# Substitutions in a nanobody against a Streptomyces pentapeptide repeat-containing protein

Target sequence: MRTRRPAGLRAVAVGLAAAACMLGTPALSAAATLSSAPTSPPRAATQPPANADHIAMLKRSVGEWNNWRKAHPGVRPALSGADFYHGDLRRADLSGADLRGANLSGADLQGADLSGADLSGGLLVEADLTQADLTHTNLSGAYLSGARLGGAKLGCRDNAVCKG

Starting nanobody (VHH) sequence: EVQLVESGGGLVQAGGSLGLSCSASGLTIRNNNMGWYRQAPGKQREFVARILPNGYIMYADTVKGRFTISRDNAKNTVYLQMNSLKPEDTAVYYCSSLSSSVKKYWGQGTLVTVSS

The two are predicted to dock like this:
């Protein structure tokens, strides 16, 4: 039984816009609103939602990326909204990554570790997730039309593909 | 032939609002993943907002609460309403589409400049 809200999750409301929300629970209520400071720091300069250096490193080489992940286990990859269209991401260590809204359509993710990643709102049209680890992956609102899932670990959540 | 044509860009004062349109031809927006990206000078193109065929909407954290994506399937047009604009929203804004056959298209872009 799913414990999340229906497809189309995330209260992405127009008028709000939601000053309100996110992920996770009523969604957290409102709002998640939380608008927690992070989305609009009071007077600080804008903080980008993704880290351009993380994106560039992964695009250069999965091997370099994986070595960097081993050397920096406390750093969460900040890849939200990143465009990996048709990317070669085989065996990439994307565990725990923030991939919200990323475009992975047509990407080769064979054997990738996506365990615990947040792929909410992501595009994975015809992505190759064969043998990928999707344990605890958040797929709320993700669009996986045509994705290949042979041998994948499907302990993910909030998407029909997770039931197996 | 697929074309995505953005319009509505321009100069606006910080705190102001601007509405962008993307007219599509050669594809049906109802059946496509439609979105907006932006690229500031010297930076990588970044995701702004997306609307899926089933109506699911996703925003980048930096615009959530300020920007609204919508579409008019009868006019085959996608919109981005931008409110509470900040100088860091200055960028060329691109309409994008992604089909179920993984065909991706971009518009020509429209410049939005937010002056302080």
């Amino acid at each position: 039984m799913r414990t999340r809200r229906p497809a189309g999750l995330r209260a992405v409301a127009v008028g709000l816009a939601a000053a309100a929300c996110m992920l996770g629970t009523p969604a957290l209520s409102a709002a998640a609103t939380l608008s927690s400071a992070p989305t609009s720091p009071p007077r600080a300069a804008t903080q980008p939602p993704a880290n351009a250096d993380h994106i560039a490193m992964l695009k250069r080489s999965v091997g370099e990326w994986n070595n960097w992940r081993k050397a920096h286990p406390g750093v969460r990859p900040a890849l939200s909204g990143a465009d990996f269209y048709h990317g070669d991401l085989r065996r990439a260590d994307l565990s725990g990554a923030d991939l919200r809204g990323a475009n992975l359509s047509g990407a080769d993710l064979q054997g990738a570790d996506l365990s615990g990643a947040d792929l909410s709102g992501g595009l994975l049209v015809e992505a190759d997730l064969t043998q990928a680890d999707l344990t605890h992956t958040n797929l709320s609102g993700a669009y996986l039309s045509g994705a290949r899932l042979g041998g994948a670990k499907l302990g993910c959540r909030d998407n029909a593909v997770c039931k197996g | 032939e697929v074309q995505l044509v953005e319009s509505g860009g321009g100069l606006v004062q910080a705190g102001g609002s601007l509405g962008l349109s993307c007219s599509a031809s050669g594809l049906t927006i109802r059946n496509n993943n439609m979105g907006w990206y932006r690229q500031a000078p010297g930076k990588q193109r970044e995701f702004v907002a997306r609307i899926l065929p089933n109506g699911y909407i996703m925003y980048a954290d930096t615009v959530k609460g300020r920007f609204t994506i919508s579409r008019d399937n009868a006019k085959n047009t996608v919109y981005l309403q931008m409110n509470s604009l900040k100088p860091e929203d200055t960028a060329v804004y691109y309409c994008s589409s992604l089909s179920s056959s993984v065909k991706k298209y971009w518009g020509q872009g429209t410049l939005v400049t937010v002056s302080s």

Numbering is sequential along each chain and follows no antibody scheme. All structures and outcomes here were computed, and none was checked by experiment.

The site lay mostly in target loops, where Gly101 and Gly121 offered accessible backbone, Tyr85, Leu123, Val125 and Tyr143 offered packing surfaces, and Asp83, Arg100 and Glu126 supplied charge. The starting binder's CDR1 and CDR2 covered the region around target Gly121 and Tyr143, while CDR3 lay against Tyr85 and Val125. Binder Asp61 and Lys104 formed salt bridges with target Arg100 and Asp83, respectively. Each mutant was made from, and compared with, the best design so far, called the current lead.

## 1. Asn33Val + Val102Ala

With Asn33Val + Val102Ala, the nanobody was predicted to bind far more readily. In CDR1, Val33 met target Leu123 and Tyr143 as asparagine had, replacing a polar amide with a group plausibly better suited to those hydrophobic neighbours. In CDR3, Ala102 stopped packing against target Tyr85 and Ser105, but kept its backbone hydrogen bond to Tyr85 and its contacts with Val125 and Glu126. The pose shifted, and neither substitution could be credited alone. Both were carried forward.

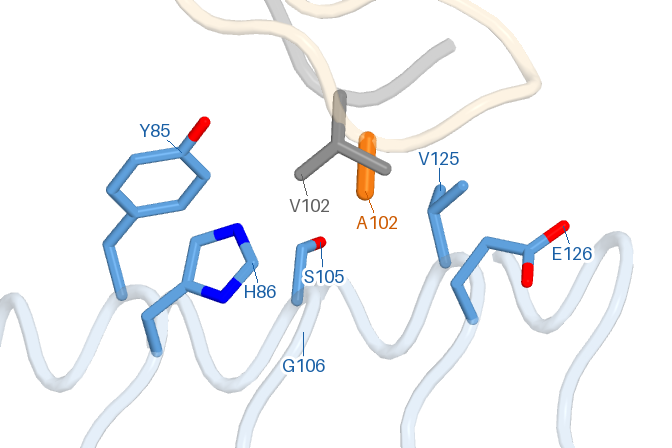
Val102Ala near target Tyr85, Val125 and Glu126, with the old side chain in gray, the new one in orange and target residues in blue. In every panel, a dashed line is a polar contact in that particular model; the description keeps to bonds found in a majority of the models.

## 2. Ser100Arg

The next mutant modeled was Ser100Arg, which appeared to leave binding about the same. The CDR3 serine only grazed target Val125, Glu126 and Ser145, and arginine added just a glancing contact with Tyr143. No salt bridge formed despite the nearby glutamate, suggesting that this position was too peripheral to exploit the charge. The current lead kept Ser100.

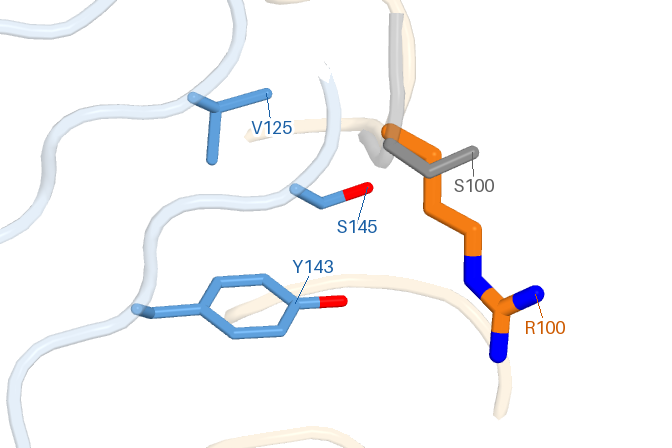
Ser100Arg beside target Val125, Tyr143 and Ser145.

## 3. Val33Phe + Arg50His

Applied to the current lead, Val33Phe + Arg50His strongly disfavored predicted binding. Val33 had rested against target Leu123 and Tyr143, while Arg50 in CDR2 had hydrogen-bonded to the backbone of target Gly101 and Gly121. The mutant could not be placed reliably, so its contacts were unknown. Histidine may have been too short for those bonds, or phenylalanine too bulky for valine's space. The pair was dropped.

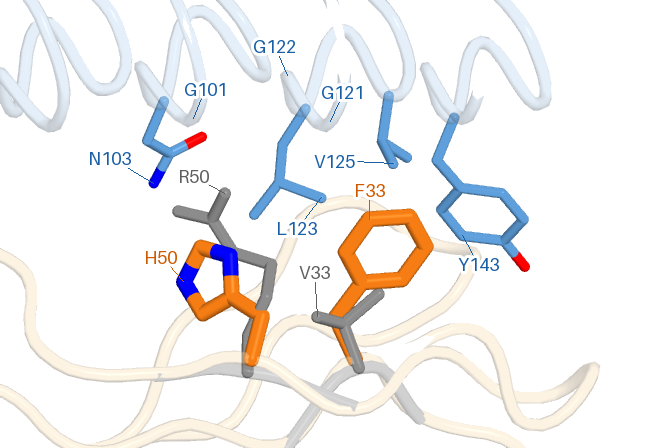
Val33Phe + Arg50His laid onto the earlier design's pose, with target Gly101, Gly121, Leu123 and Tyr143.

## 4. Arg50Tyr

Arg50Tyr was predicted to weaken binding greatly. In a shifted pose, tyrosine still touched target Leu123 and hydrogen-bonded to the Gly121 backbone, but the bond to Gly101 was gone. Arginine's guanidinium can donate to several carbonyls at once, and a single hydroxyl on a rigid ring probably could not reproduce that bridge. Arg50 stayed.

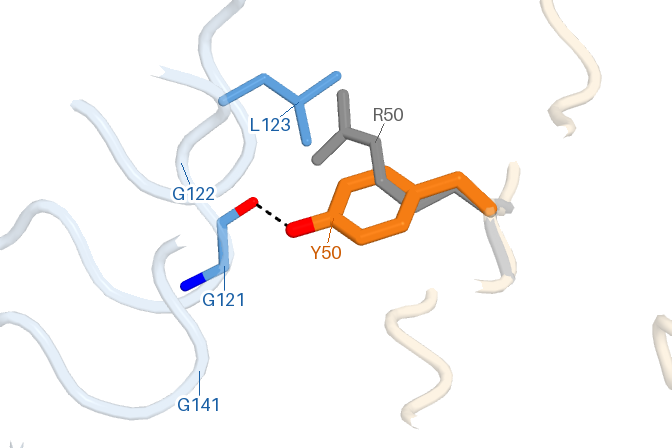
Arg50Tyr near target Gly121 and Leu123, with the old binder laid onto the new pose.

## 5. Tyr56His + Leu98Ala

Carrying Tyr56His + Leu98Ala, the nanobody was expected to bind much less readily. Tyr56 in CDR2 had lain against target Gly121 and Gly141, and Leu98 in CDR3 had spanned target Tyr85, Ser105, Leu123 and Val125. No dependable pose emerged. Trimming leucine to a methyl group could have left that largely hydrophobic patch uncovered, although the histidine's share was not separable. Neither substitution was kept.

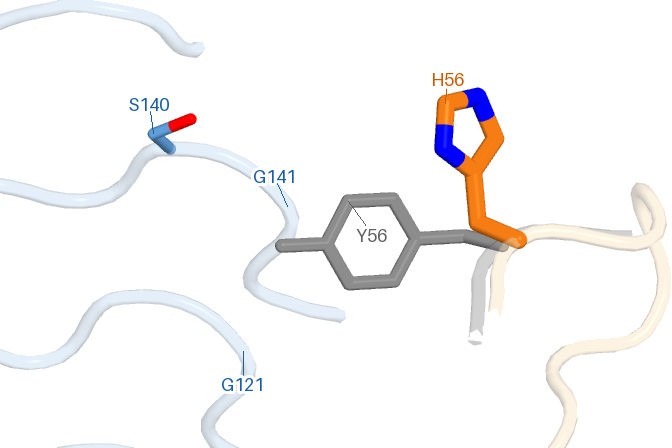
Tyr56His superimposed on the earlier design's pose, beside target Gly121, Ser140 and Gly141.

## 6. Tyr56Ser

Modeled on its own, Tyr56Ser appeared to enhance binding. The tyrosine's contacts with target Gly121 and Gly141 disappeared, and serine made no consistent contact in their place, so the contacts alone did not explain the gain. Because the binder moved, one possibility was that removing the ring let the rest of the interface settle better. This mutant became the current lead.

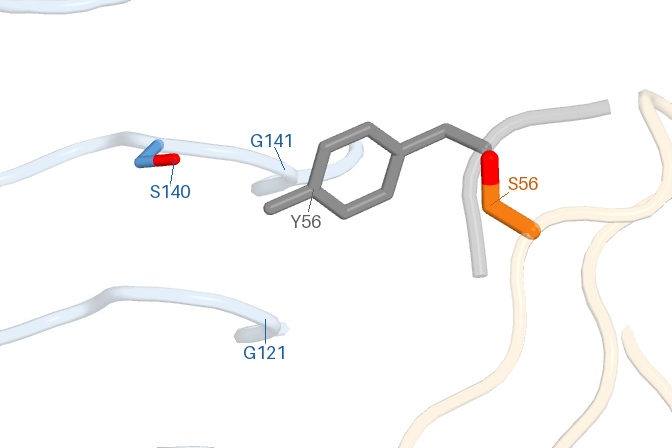
Tyr56Ser with target Gly121, Ser140 and Gly141.

## 7. Leu98Thr + Ala102Gln

Introduced into the current lead, Leu98Thr + Ala102Gln heavily disfavored computed binding. Leu98 had covered the target patch around Leu123 and Val125. Ala102 had sat against target Val125 and Glu126, with backbone hydrogen bonds to Tyr85 and His86. The mutant had no trustworthy pose. Threonine offered less hydrophobic surface, and glutamine might have crowded a close backbone approach, so either could have been responsible. Both were discarded.

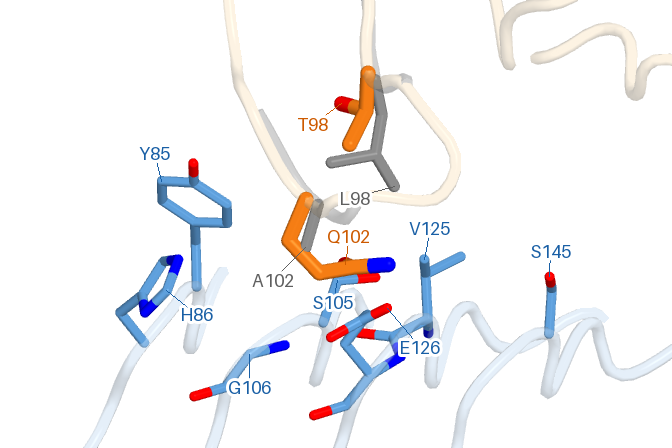
Leu98Thr + Ala102Gln laid onto the earlier design's pose, near target Tyr85, His86, Val125 and Glu126.

## 8. Met58Phe + Ser101Arg

Met58Phe + Ser101Arg was predicted to strengthen binding. Met58 in CDR2 had contacted target Arg100 and Gly101, and in an adjusted pose phenylalanine also reached Ser120 and Gly121. A flat ring can lie closely over the backbone that glycines leave exposed. Binder residue 101 only brushed target Glu126, whether serine or arginine. The contacts hinted at the ring, but its effect was not isolated. Both substitutions joined the current lead.

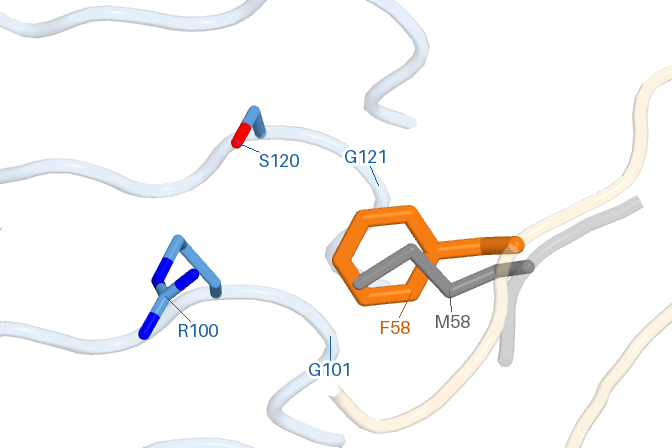
Met58Phe beside target Arg100, Gly101, Ser120 and Gly121.

## 9. Leu98Met + Lys103Leu

With Leu98Met + Lys103Leu, the nanobody was predicted to bind less readily. The pose moved, and methionine retained target Tyr85 and Ser105 while losing Leu123 and Val125. Binder residue 103 made only marginal contact with target Tyr85 before and after. Reduced hydrophobic packing was a plausible cause, though removing the lysine's charge might also have mattered. The current lead was unchanged.

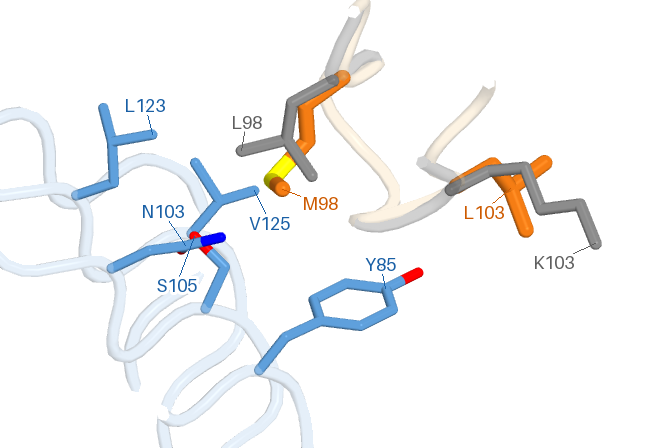
Leu98Met + Lys103Leu with target Tyr85, Ser105, Leu123 and Val125.

## 10. Leu98Ile

The modeled change here was Leu98Ile, and binding appeared essentially unaffected. Isoleucine kept target Ser105 and Val125 but gave up Tyr85 and Leu123. Unlike methionine, it preserved a branched aliphatic group against Val125, which may have mattered more than the breadth of the contact. With no clear gain, Leu98 remained.

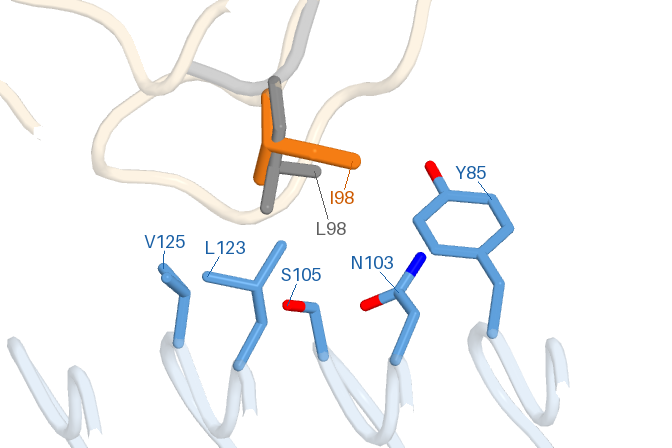
Leu98Ile among target Tyr85, Ser105, Leu123 and Val125.

## 11. Arg50Glu

Applied to the current lead, Arg50Glu sharply disfavored predicted binding. Arginine had bridged the backbone of target Gly101 and Gly121 while leaning on Leu123, whereas the mutant yielded no reliable complex. A shorter, negatively charged side chain cannot donate those hydrogen bonds and would probably repel the carbonyl oxygens. As with tyrosine, the result suggested a need for multiple donors. Arg50 was retained.

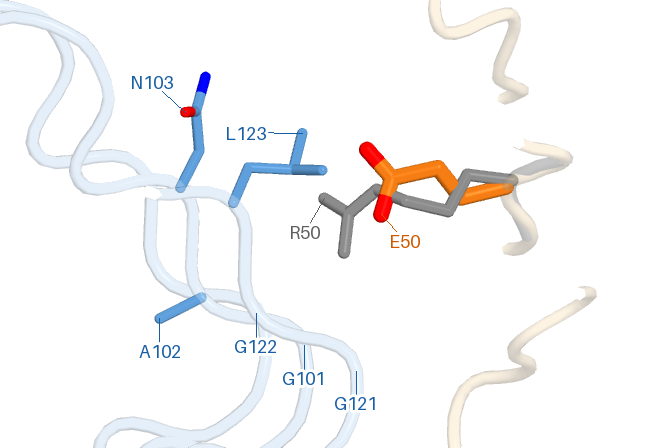
Arg50Glu overlaid on the earlier design's pose, with target Gly101, Gly121 and Leu123.

## 12. Leu52Asn

Leu52Asn was predicted to weaken binding substantially. This CDR2 position contacted target Tyr143 before and after, although the binder shifted. The partner being the same, the likely difference was chemical: a polar amide is costly to strip of water and gives an aromatic ring less nonpolar surface than leucine does. The substitution was dropped.

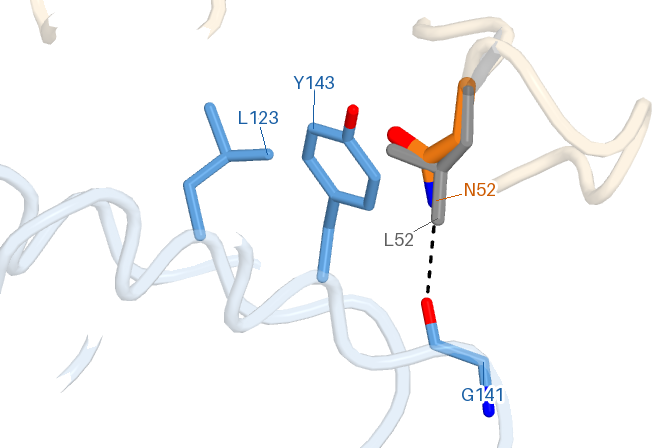
Leu52Asn near target Leu123, Gly141 and Tyr143, with the old binder laid onto the new pose.

## 13. Leu52Phe

Given Leu52Phe, the nanobody was expected to bind more readily. Phenylalanine preserved leucine's contact with target Tyr143 and extended to Gly121 and Leu123. Taken with the asparagine result, this suggested that the position rewarded hydrophobic surface and had room for more than leucine supplied. Phe52 entered the current lead.

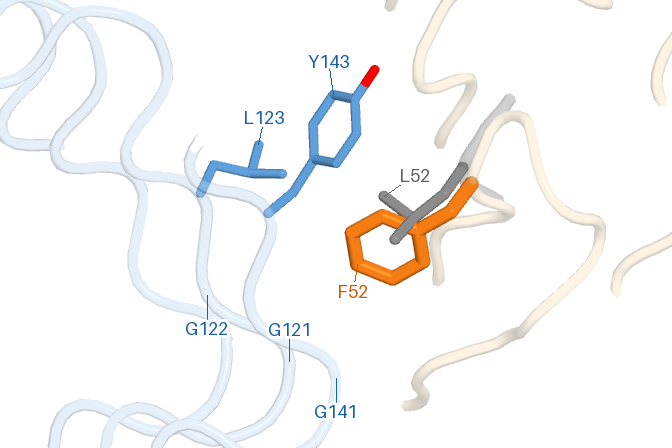
Leu52Phe beside target Gly121, Leu123 and Tyr143.

## 14. Ser99Lys + Arg101Gly

Modeled together, Ser99Lys + Arg101Gly appeared to impair binding severely. Binder residue 99 only skimmed target Val125 in either form. Arg101 had grazed target Val125 and Glu126, whereas glycine made a backbone hydrogen bond to Glu126. As the pose changed, binder Ala102 gained a backbone hydrogen bond to target His86 and contact with Ser105, but lost Val125. Binder Phe52 also lost target Gly121.

The new bonds evidently did not compensate, perhaps because packing suffered or glycine loosened the loop. The pair was not kept.

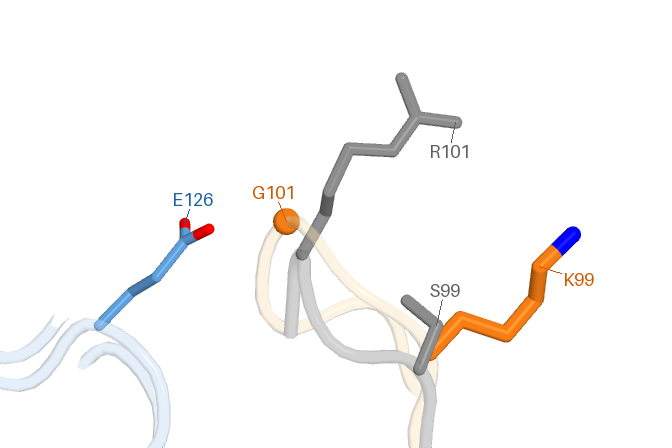
Ser99Lys + Arg101Gly with target Glu126.

## 15. Phe58Leu + Leu98Gly

Placed in the current lead, Phe58Leu + Leu98Gly strongly disfavored computed binding. Phe58 had covered target Arg100, Gly101, Ser120 and Gly121, while Leu98 by then contacted target Ser105, Leu123 and Val125. The mutant's placement was too uncertain to read contacts from. Losing a ring in one loop and a whole side chain in another probably thinned the packing, though the blame could not be divided. Both were rejected.

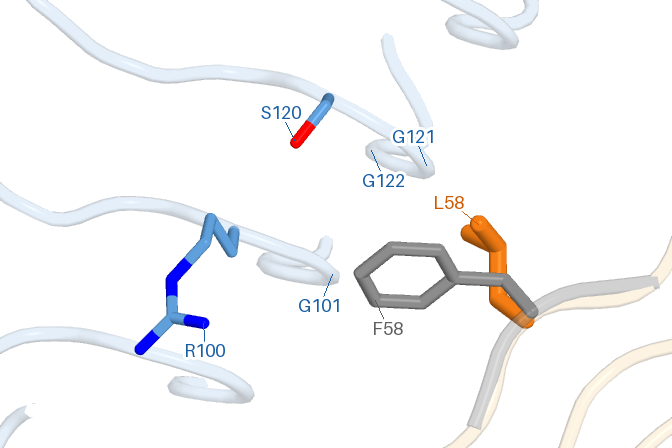
Phe58Leu laid onto the earlier design's pose, near target Arg100, Gly101, Ser120 and Gly121.

## 16. Phe58Thr

Phe58Thr was predicted to weaken binding drastically. This single substitution was enough to leave the binder without a credible pose. Short, polar threonine presumably could not stretch from target Arg100 and Gly101 across to Ser120 and Gly121 as the ring had. Since methionine had also supported a pose, a large nonpolar side chain seemed important here. Phe58 stayed.

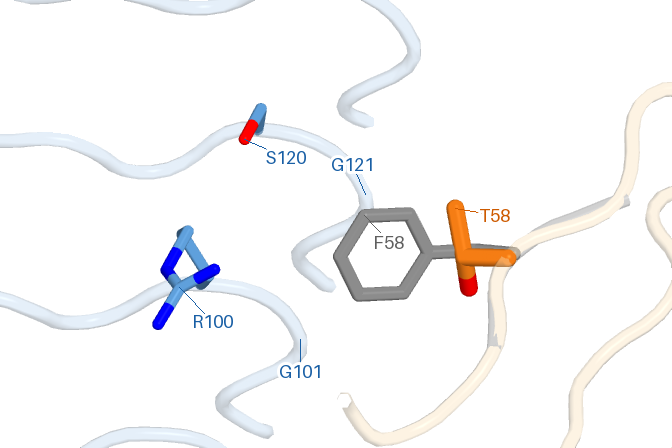
Phe58Thr superimposed on the earlier design's pose, with target Arg100, Gly101, Ser120 and Gly121.

## 17. Pro53Asn + Leu98Tyr

With Pro53Asn + Leu98Tyr, the nanobody was predicted to bind far less readily. Asn53 in CDR2 traded proline's packing against target Tyr143 for a hydrogen bond. Tyr98 kept leucine's partners, added target Tyr85 and hydrogen-bonded to Ser105, while the binder moved and its Ala102 lost target Val125. These contacts did not readily explain so large a decline. Losing proline's rigidity or accommodating tyrosine's bulk might have been costly. Neither was adopted.

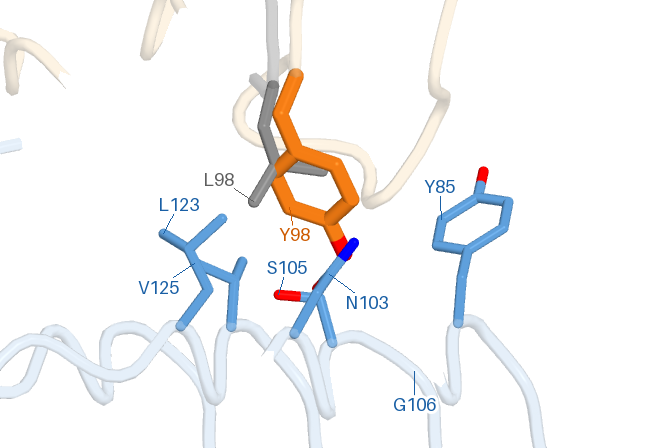
Leu98Tyr among target Tyr85, Ser105, Leu123 and Val125.

## The resulting design and what the target wants

The best design overall was mutant 13, carrying Asn33Val + Leu52Phe + Tyr56Ser + Met58Phe + Ser101Arg + Val102Ala. It was predicted to bind far better than the starting nanobody, with a confidently modeled interface.

Final sequence: EVQLVESGGGLVQAGGSLGLSCSASGLTIRNNVMGWYRQAPGKQREFVARIFPNGSIFYADTVKGRFTISRDNAKNTVYLQMNSLKPEDTAVYYCSSLSSRAKKYWGQGTLVTVSS

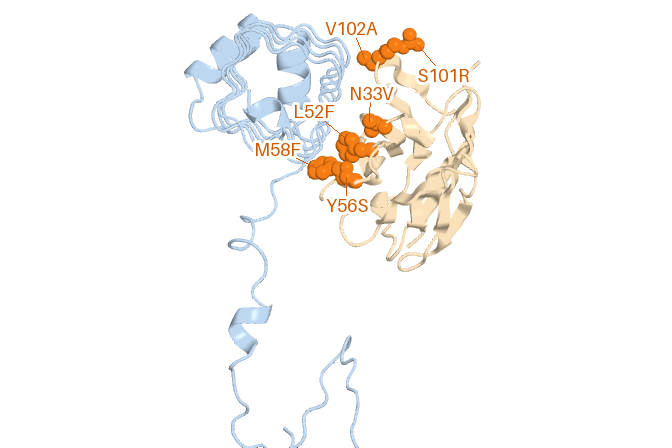
The whole final complex, with the target in pale blue, the binder in pale orange and side chains that differ from the start as orange spheres.

The predictions favored arginine at binder position 50, bridging the backbone of target Gly101 and Gly121, with hydrophobic packing around it. Phenylalanine suited binder positions 52 and 58, the first against target Leu123 and Tyr143, the second over Arg100 and the glycines. Binder Val33 and Pro53 also met target Tyr143, though neither was tested alone.

In CDR3, the favored arrangement had leucine or isoleucine at 98 against target Ser105 and Val125, and a small residue at 102 with its backbone bonded to target Tyr85, although 102 was only changed in pairs. The salt bridges from binder Asp61 and Lys104 to target Arg100 and Asp83 were present at both start and finish but were never probed. Binder position 56 did better with serine than tyrosine, and 100 tolerated serine or arginine.

The predictions argued against replacing binder Arg50 or putting small polar residues at 52 or 58. Less directly, they disfavored shrinking 98 or giving it methionine or tyrosine, and adding hydrogen bonds at the expense of packing against target Val125.